# Fitting a helical minibinder to a PIN domain

A surface that mixes hydrocarbon with charge poses a double problem. A binder has to cover the nonpolar groups, yet any polar group that it shields from water needs a new partner. Our target, a PIN domain-containing protein from Candidatus Shapirobacteria, presents such a site: helices bearing nonpolar and basic side chains, next to a polar loop with charges of both signs.

Target sequence: MPENKIILLDTMIVGGLFALNKKGNKIEENKTEWKRAVIKIVNIFENKRLLAPPSVCFELMCWDKNWHKFVTEKSRSVFNYSSEPISNETLQIASKFAYTCGESFGETNEIKYKLKSMDPITAAYAINHKYYILTENEKYFPESFFKIVSIEKLILFGKDGKKYRRFLYLLESN

The starting design is a helical minibinder of 65 residues: MTIIEQTDHFRGLISLLYDSMTPDEKREFARIERKYAKAKAAGDMEALERVRAEAHSLLNRVLAR

The two are predicted to dock like this:
Amino acid sequence: MPENKIILLDTMIVGGLFALNKKGNKIEENKTEWKRAVIKIVNIFENKRLLAPPSVCFELMCWDKNWHKFVTEKSRSVFNYSSEPISNETLQIASKFAYTCGESFGETNEIKYKLKSMDPITAAYAINHKYYILTENEKYFPESFFKIVSIEKLILFGKDGKKYRRFLYLLESN
Amino acid sequence: MTIIEQTDHFRGLISLLYDSMTPDEKREFARIERKYAKAKAAGDMEALERVRAEAHSLLNRVLAR
Repeated sequence: MPENKIILLDTMIVGGLFALNKKGNKIEENKTEWKRAVIKIVNIFENKRLLAPPSVCFELMCWDKNWHKFVTEKSRSVFNYSSEPISNETLQIASKFAYTCGESFGETNEIKYKLKSMDPITAAYAINHKYYILTENEKYFPESFFKIVSIEKLILFGKDGKKYRRFLYLLESN
Repeated sequence: MTIIEQTDHFRGLISLLYDSMTPDEKREFARIERKYAKAKAAGDMEALERVRAEAHSLLNRVLAR
């Protein structure tokens, strides 16, 4: 990968770094395990700059009223927050992406994807700036727009000691 | 990324893991922080490379256990 490429972190990755819960979800089981796993993956990309786009920042604000704690100086040593606004060009790309992908997801998911998700905006931001995306949800970034560059397997242990696996996908726009 | 940017990246990740580190690991991190401040103030690129390597090694050892 080119050394100067930037990787966009999706909301679950940023939340993992700070052990944040998704709003309305009370998932406490592996906060430390997920956080460590995310740090391992971020460490693999040691020569790449990491960025939280405005769409991700908005979602984090919706997760926690104390969201300002993850925009502290400590978080900026690990990744930057984008100060670039969402341009009209990015919004046009997001609209095209949302309609194209929405037709593939079925009516209920189409409405959710088009109206309540920041994923089309994150995708458009990556397309417009030629950034990578690091995400767990590769199926919301289909092959007509993105290709999988790498797959990072995470092995986690639940409170009962059972092993389970999660995957992070590095995506590049076509 | 520059040596300083890479070192700050590793230091940031270690800081996120700090509460789970052993007392020996915390002491090692404190030593790394002091060496880093000194190397930066002196503009000592060789020392900065050594600090980056030390931070990376500590991070990897913490993550391995």

All structures and binding effects described here are inferred by computation, and none has been measured.

The binder meets the target mainly through helices 1 and 3. Each step makes one or more substitutions in the incumbent, meaning the best design so far, and these are carried forward only if the variant displaces it. Substitutions always refer to the binder.

## Step 1: E5D/Q6N

On binder helix 1, E5 forms a salt bridge with target R49, and Q6 hydrogen-bonds to target N47. Both substitutions keep the functional group and remove a methylene. What this variant does to predicted binding, relative to the starting design, is reduce it.

The variant cannot be placed reliably on the target. Shorter side chains may fail to reach their partners, though the two effects cannot be separated.

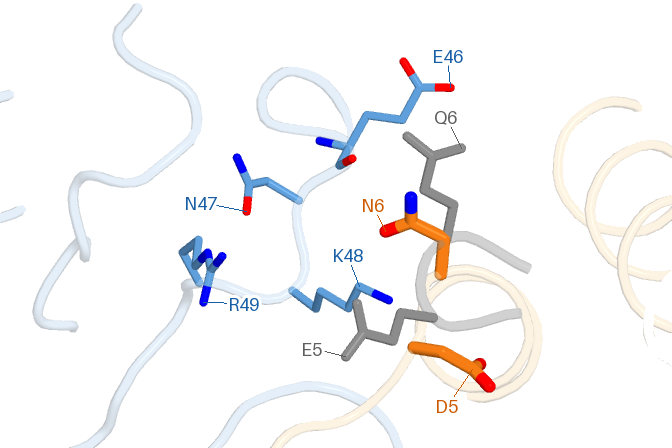
E5D and Q6N, with old side chains in gray, new ones in orange, and target E46, N47, K48 and R49 in blue. Throughout, dashed lines are the polar contacts of just the one model drawn; some don't hold up in repeat predictions, and the text doesn't count them.

## Step 2: L16Q/L63Y

Binder L16, on helix 1, rests against target L17 and F18, while binder L63, on helix 3, lies against target I39 and K40. Their backbones hydrogen-bond to target K35 and R36, respectively. The computed consequence of L16Q/L63Y is that binding worsens greatly.

No dependable complex emerges. An amide may suit the nonpolar patch poorly, a tyrosine may be too bulky, or both.

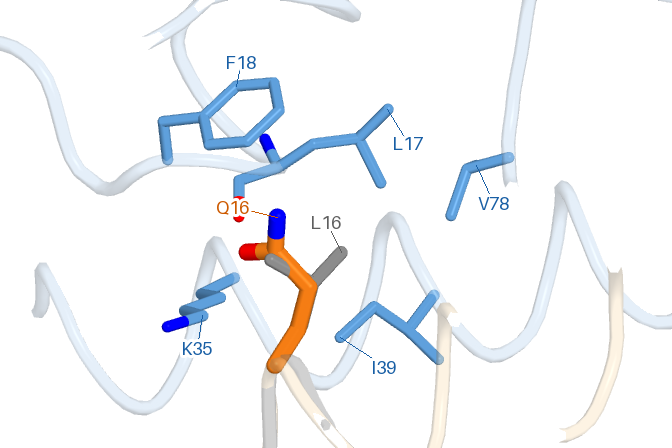
L16Q, overlaid on the earlier design's pose, with target L17, F18, K35, I39 and V78.

## Step 3: E5S/H9F/F10L/H56K

Binder E5 pairs with target R49, and binder H9 touches target V78 and hydrogen-bonds to its backbone. Binder F10 and H56 meet target E46, by packing and by a hydrogen bond respectively. For this variant, relative to the incumbent, modelled binding deteriorates.

Its position on the target is uncertain. Lost polar interactions are a plausible cost, but no single substitution can be blamed.

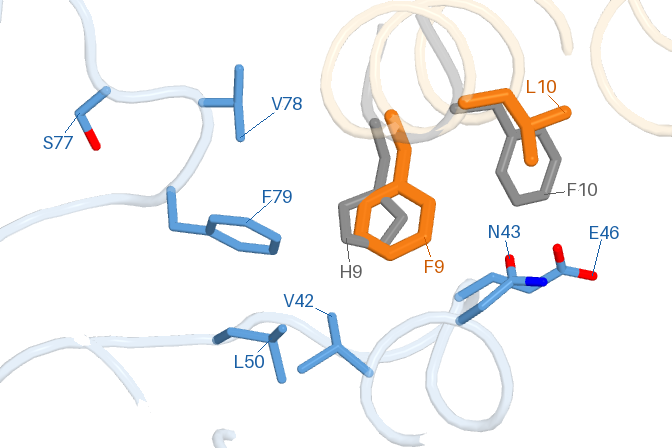
H9F and F10L among target residues including V42, N43, E46 and V78.

## Step 4: H9F

Here H9F stands alone, replacing the imidazole that bonds to the backbone of target V78 with a nonpolar ring. What it does to predicted binding is reduce it.

There is no trustworthy pose to inspect. In this background, whatever packing phenylalanine offers apparently does not repay the loss of the hydrogen bond.

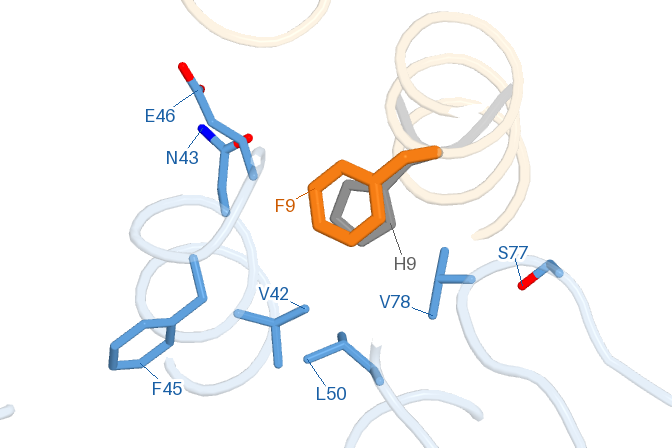
H9F with nearby target residues, including V42, F45, L50 and V78.

## Step 5: E5W/L13S/L59N/R65S

Binder L13 nestles among target I39, V42, N43 and V78. Of the other binder residues, E5 pairs with target R49, L59 touches target N43, and the terminal R65 bonds through its backbone to target R36. The expected consequence of these substitutions is much worse binding.

The modelling settles on no clear arrangement. A small, polar serine could leave the nonpolar patch uncovered, although the other changes may also contribute.

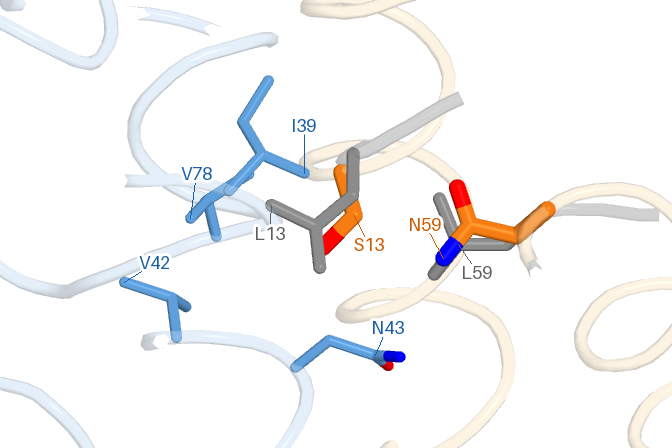
L13S and L59N, superimposed on the earlier design's pose, with target I39, V42, N43 and V78.

## Step 6: E5L

This substitution exchanges the carboxylate that pairs with target R49 for a branched hydrocarbon. Relative to the incumbent, still the starting design, predicted binding deteriorates sharply.

The new contacts are unresolved, but the change is isolated. Leucine cannot form a salt bridge, which suggests that the charge pair matters.

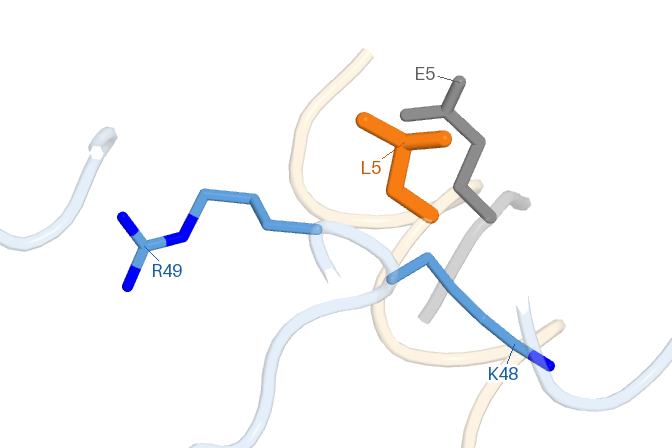
E5L beside target K48 and R49.

## Step 7: H9R

Binder H9, which contacts target V78, becomes a longer, positively charged residue. What H9R does to predicted binding is improve it, and the variant becomes the incumbent.

R9 hydrogen-bonds to the backbone of target F45, K48 and V78 and leans on target L50. Binder D8 also gains a backbone hydrogen bond to target S77. The likely advantage is reach combined with a guanidinium group, which can donate hydrogen bonds to carbonyls that histidine cannot span.

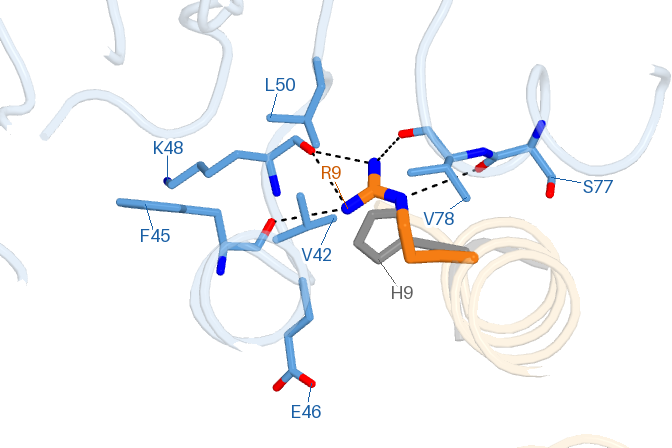
H9R with target residues including F45, K48, L50, S77 and V78.

## Step 8: Q6R/A53V

Binder Q6 hydrogen-bonds to target N47, whereas A53, on binder helix 3, has no lasting contact with the target. The computed consequence of Q6R/A53V is that binding improves. Both substitutions join R9 in the incumbent.

R6 forms a salt bridge with target E46 while lying against N47, and V53 stays out of contact. Binder M1 now touches target R49 and binder H56 bonds to target N43, which binder L13 ceases to touch. The new charge pair is the most evident explanation, though an indirect contribution from V53 remains possible.

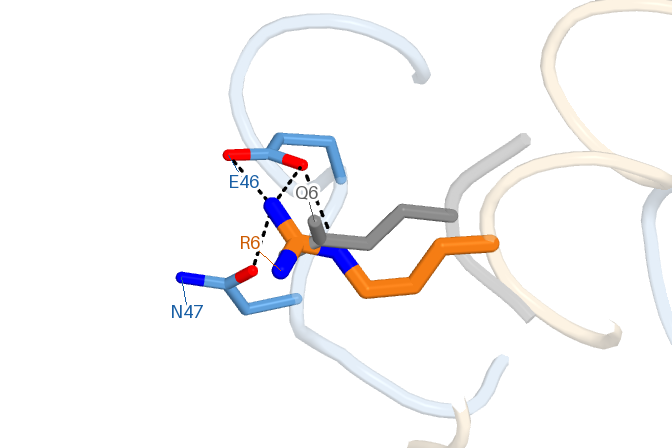
Q6R beside target E46 and N47.

## Step 9: D8S/L13G

Binder D8 bonds through its backbone to target S77, and binder L13 covers target I39, V42 and V78. For D8S/L13G, relative to the incumbent, modelled binding deteriorates severely.

No reliable pose results. Glycine removes the packing side chain and tends to destabilize helices, so it is the likelier culprit, but D8S is not tested separately.

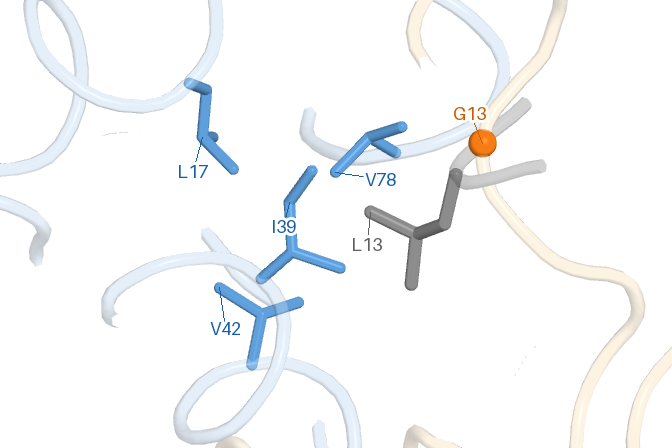
L13G, placed on the earlier design's pose, with target L17, I39, V42 and V78.

## Step 10: R6Q/R9F/L16Y/L17F

In the incumbent, R6 pairs with target E46, and R9 bonds to the backbone of target F45, E46, K48 and V78. Binder L16 touches target L17 and F18, while the binder's own L17 touches target I39. What this variant does to predicted binding is reduce it greatly.

Its bound geometry is unclear. Removing both arginines while enlarging both leucines could combine lost polar bonds with crowding.

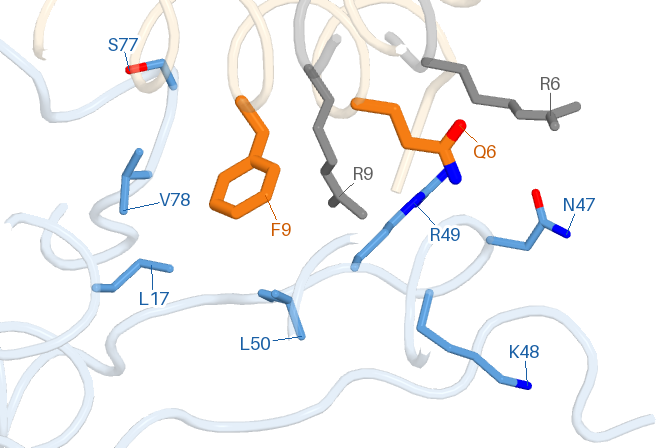
R9F and R6Q with target residues including N47, K48, L50 and V78.

## Step 11: S15D

S15 lies on binder helix 1 and makes no persistent contact with the target. The computed consequence of placing an aspartate there is much worse binding.

The variant has no well-defined pose, and the contacts of the old serine do not explain the loss. A position without contacts is evidently not always free to change.

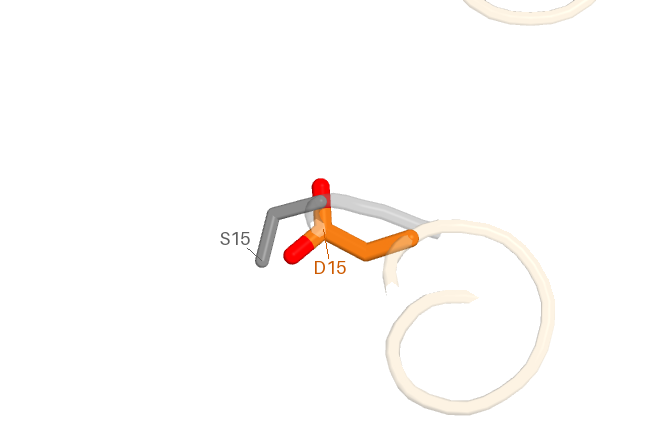
S15D, with no target residue near enough to be drawn.

## Step 12: R9F

This substitution alone removes the guanidinium that bonds to the target backbone around F45, K48 and V78. Relative to the incumbent, predicted binding deteriorates steeply.

The phenylalanine cannot be located with confidence. As in step 4, the ring seems unable to make up for lost hydrogen bonds within this particular sequence.

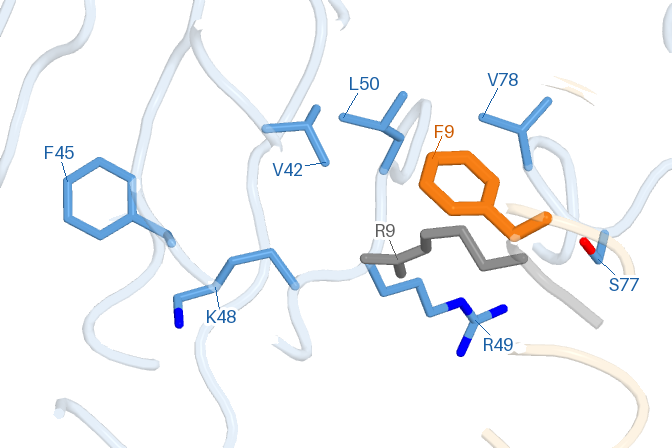
R9F amid target residues including V42, F45, K48, L50 and V78.

## Step 13: F10A/L13N/H56K/L59A

Binder F10 and H56 lie against target E46, binder H56 and L59 contact target N43, and binder L13 covers target I39, V42 and V78. What these substitutions do to expected binding is reduce it by a wide margin.

No convincing complex is obtained. The variant gives up much nonpolar surface on both contacting helices, which may harm the binder's fold as well as its interface.

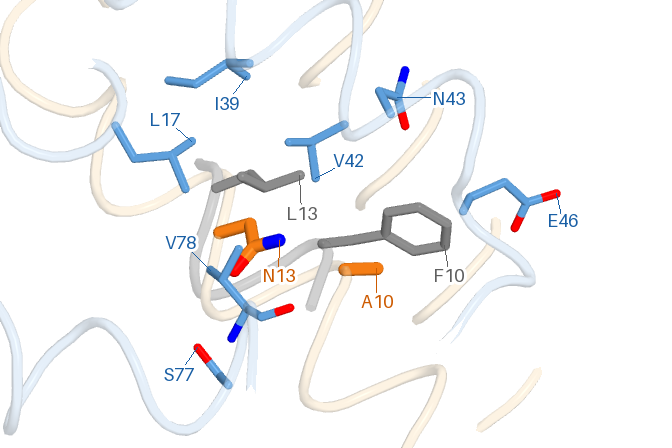
L13N and F10A, overlaid on the earlier design's pose, with target residues including I39, V42, E46 and V78.

## Step 14: R6F

Binder R6 pairs with E46 and touches N47 in the target's polar loop. The predicted consequence of R6F is that binding worsens greatly.

Although the new pose is uncertain, a phenyl ring offers that loop neither charge nor a hydrogen-bonding group. This supports the inference that position 6 needs a polar side chain.

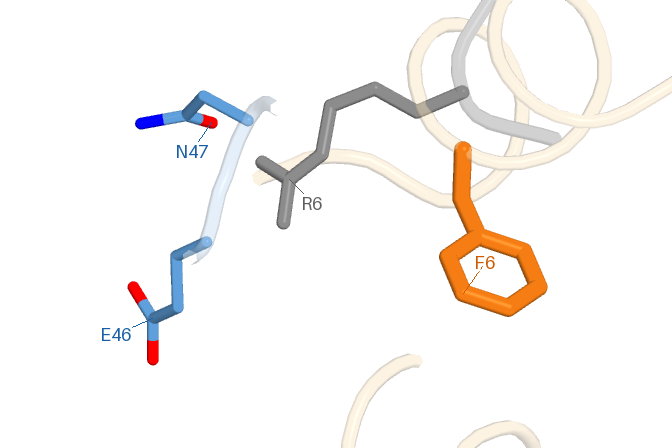
R6F next to target E46 and N47.

## Step 15: L17N

Binder L17 rests on target I39, and asparagine puts a polar amide in its place. For this variant, relative to the incumbent, computed binding deteriorates sharply.

N17 only grazes target R36 and I39. Binder L63 gains a backbone hydrogen bond to target K40, but binder R65 comes close to the similarly charged target R36. Lost hydrophobic packing is the probable cause, perhaps compounded by repulsion.

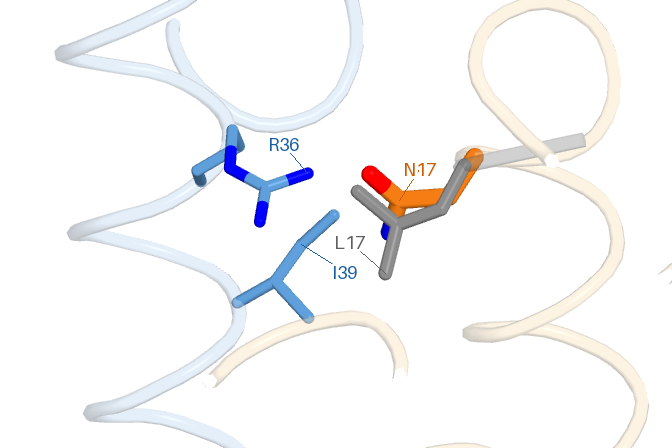
L17N with target R36 and I39.

## Step 16: R6H/L16I

Binder R6 makes the salt bridge to target E46, and binder L16 spans target L17 and F18. What R6H/L16I does to predicted binding is reduce it.

H6 hydrogen-bonds to target N47 and the backbone of E46, but the salt bridge is gone. I16 keeps target F18 and the backbone bond to K35 while losing target L17. Binder R9 loses its bond to the target E46 backbone and now touches V78, and binder S15 meets target K74. These gains apparently fail to offset the missing charge pair, the reduced packing, or both.

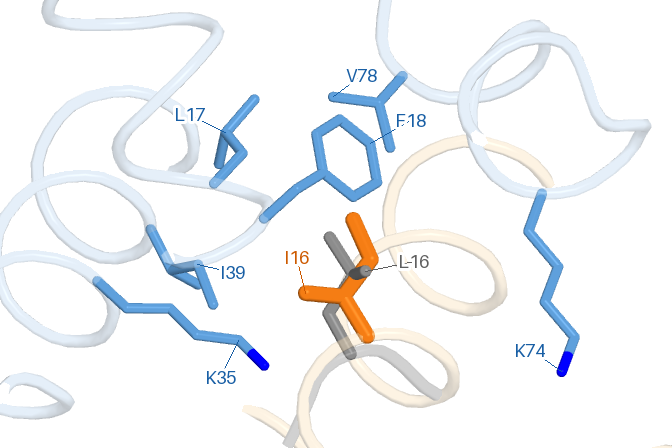
L16I with target residues including L17, F18, K35 and K74.

## Step 17: T7V/R9F/S15D/L58F

T7 and S15 on binder helix 1, like L58 on helix 3, make no sustained target contact. Binder R9 bonds to the target backbone at F45, E46, K48 and V78. The modelled consequence of changing all four is that binding improves, and the whole set enters the incumbent.

F9 packs against target V42, N43, E46 and V78, and D15 forms a salt bridge with target K74. V7 and F58 have no steady contacts with the target. Binder L13 trades target V42 for N43, and binder M1 leaves target K48 and R49.

Recall that R9F and S15D are each predicted to be very damaging alone, in the same background. Perhaps together they let helix 1 settle differently, or V7 and F58 adjust the binder's internal packing. The gain belongs to the combination and cannot be found by adding up single effects.

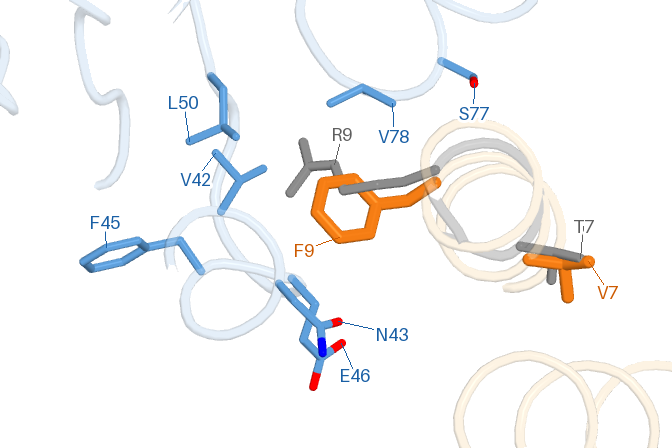
R9F and T7V with target residues including V42, N43, E46 and V78.

## Step 18: L17Y/R65Q

Binder L17 touches target I39, and the backbone of binder R65 bonds to target R36. For L17Y/R65Q, relative to the new incumbent, predicted binding deteriorates greatly.

The variant finds no secure placement. Since glutamine could in principle keep a backbone bond, suspicion falls on the bulky tyrosine, though this step does not isolate it.

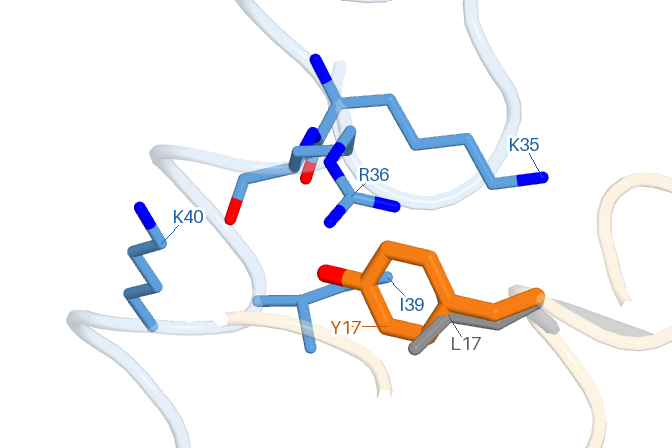
L17Y, superimposed on the earlier design's pose, with target K35, R36, I39 and K40.

## Step 19: E5S/N60R

Binder E5 pairs with target R49, and N60, on binder helix 3, hydrogen-bonds to target N43. What this variant does to expected binding is reduce it severely.

Its contacts cannot be assigned reliably. Losing the salt bridge would fit step 6, and arginine may also be too long to replace the asparagine.

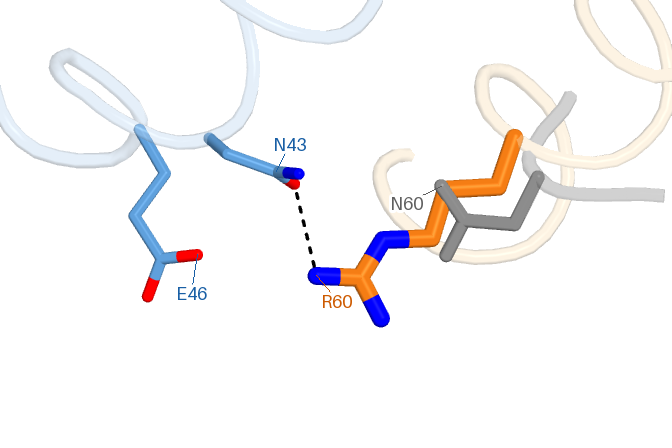
N60R near target N43 and E46.

## What this target wants from a binder

The best design overall is the incumbent from step 17: MTIIERVDFFRGLIDLLYDSMTPDEKREFARIERKYAKAKAAGDMEALERVRVEAHSFLNRVLAR

It differs from the start by Q6R/T7V/H9F/S15D/A53V/L58F. Its predicted binding is far better, and its interface is modelled with confidence.

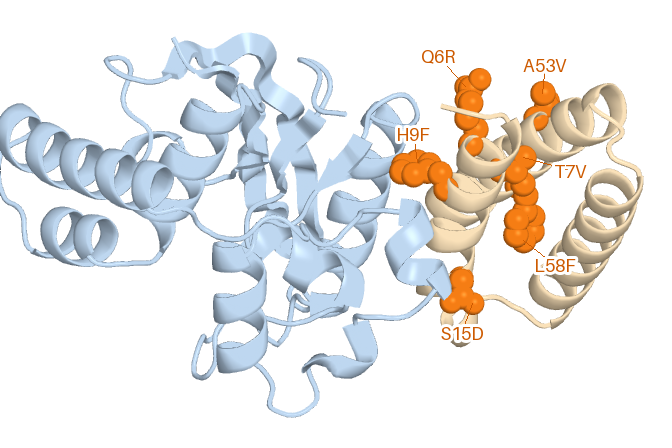
The whole final complex, with the target in pale blue, the binder in pale orange, and side chains that differ from the start as orange spheres.

The predictions favor a nonpolar center on helix 1, with leucines at binder positions 13, 16 and 17 covering target L17, F18, I39 and V78. Every variant that alters these leucines fares worse, although only position 17 is tested alone. From helix 3, binder L63 adds packing against target I39 and K40, and binder N60 bonds to target N43. The binder's C-terminal backbone engages target R36.

Around this center, the predictions favor complementary charges: glutamate at binder position 5 for target R49, and arginine at position 6 for target E46. Position 9 has alternative solutions. Arginine bonds to the target backbone, whereas phenylalanine packs near target V42 and V78 and is favored only in the company of V7, D15 and F58. In that same combination, binder D15 pairs with target K74.

The predictions argue against hydrophobic residues at positions 5 and 6, against small, polar or aromatic replacements for the central leucines, and against introducing F9 or D15 in isolation.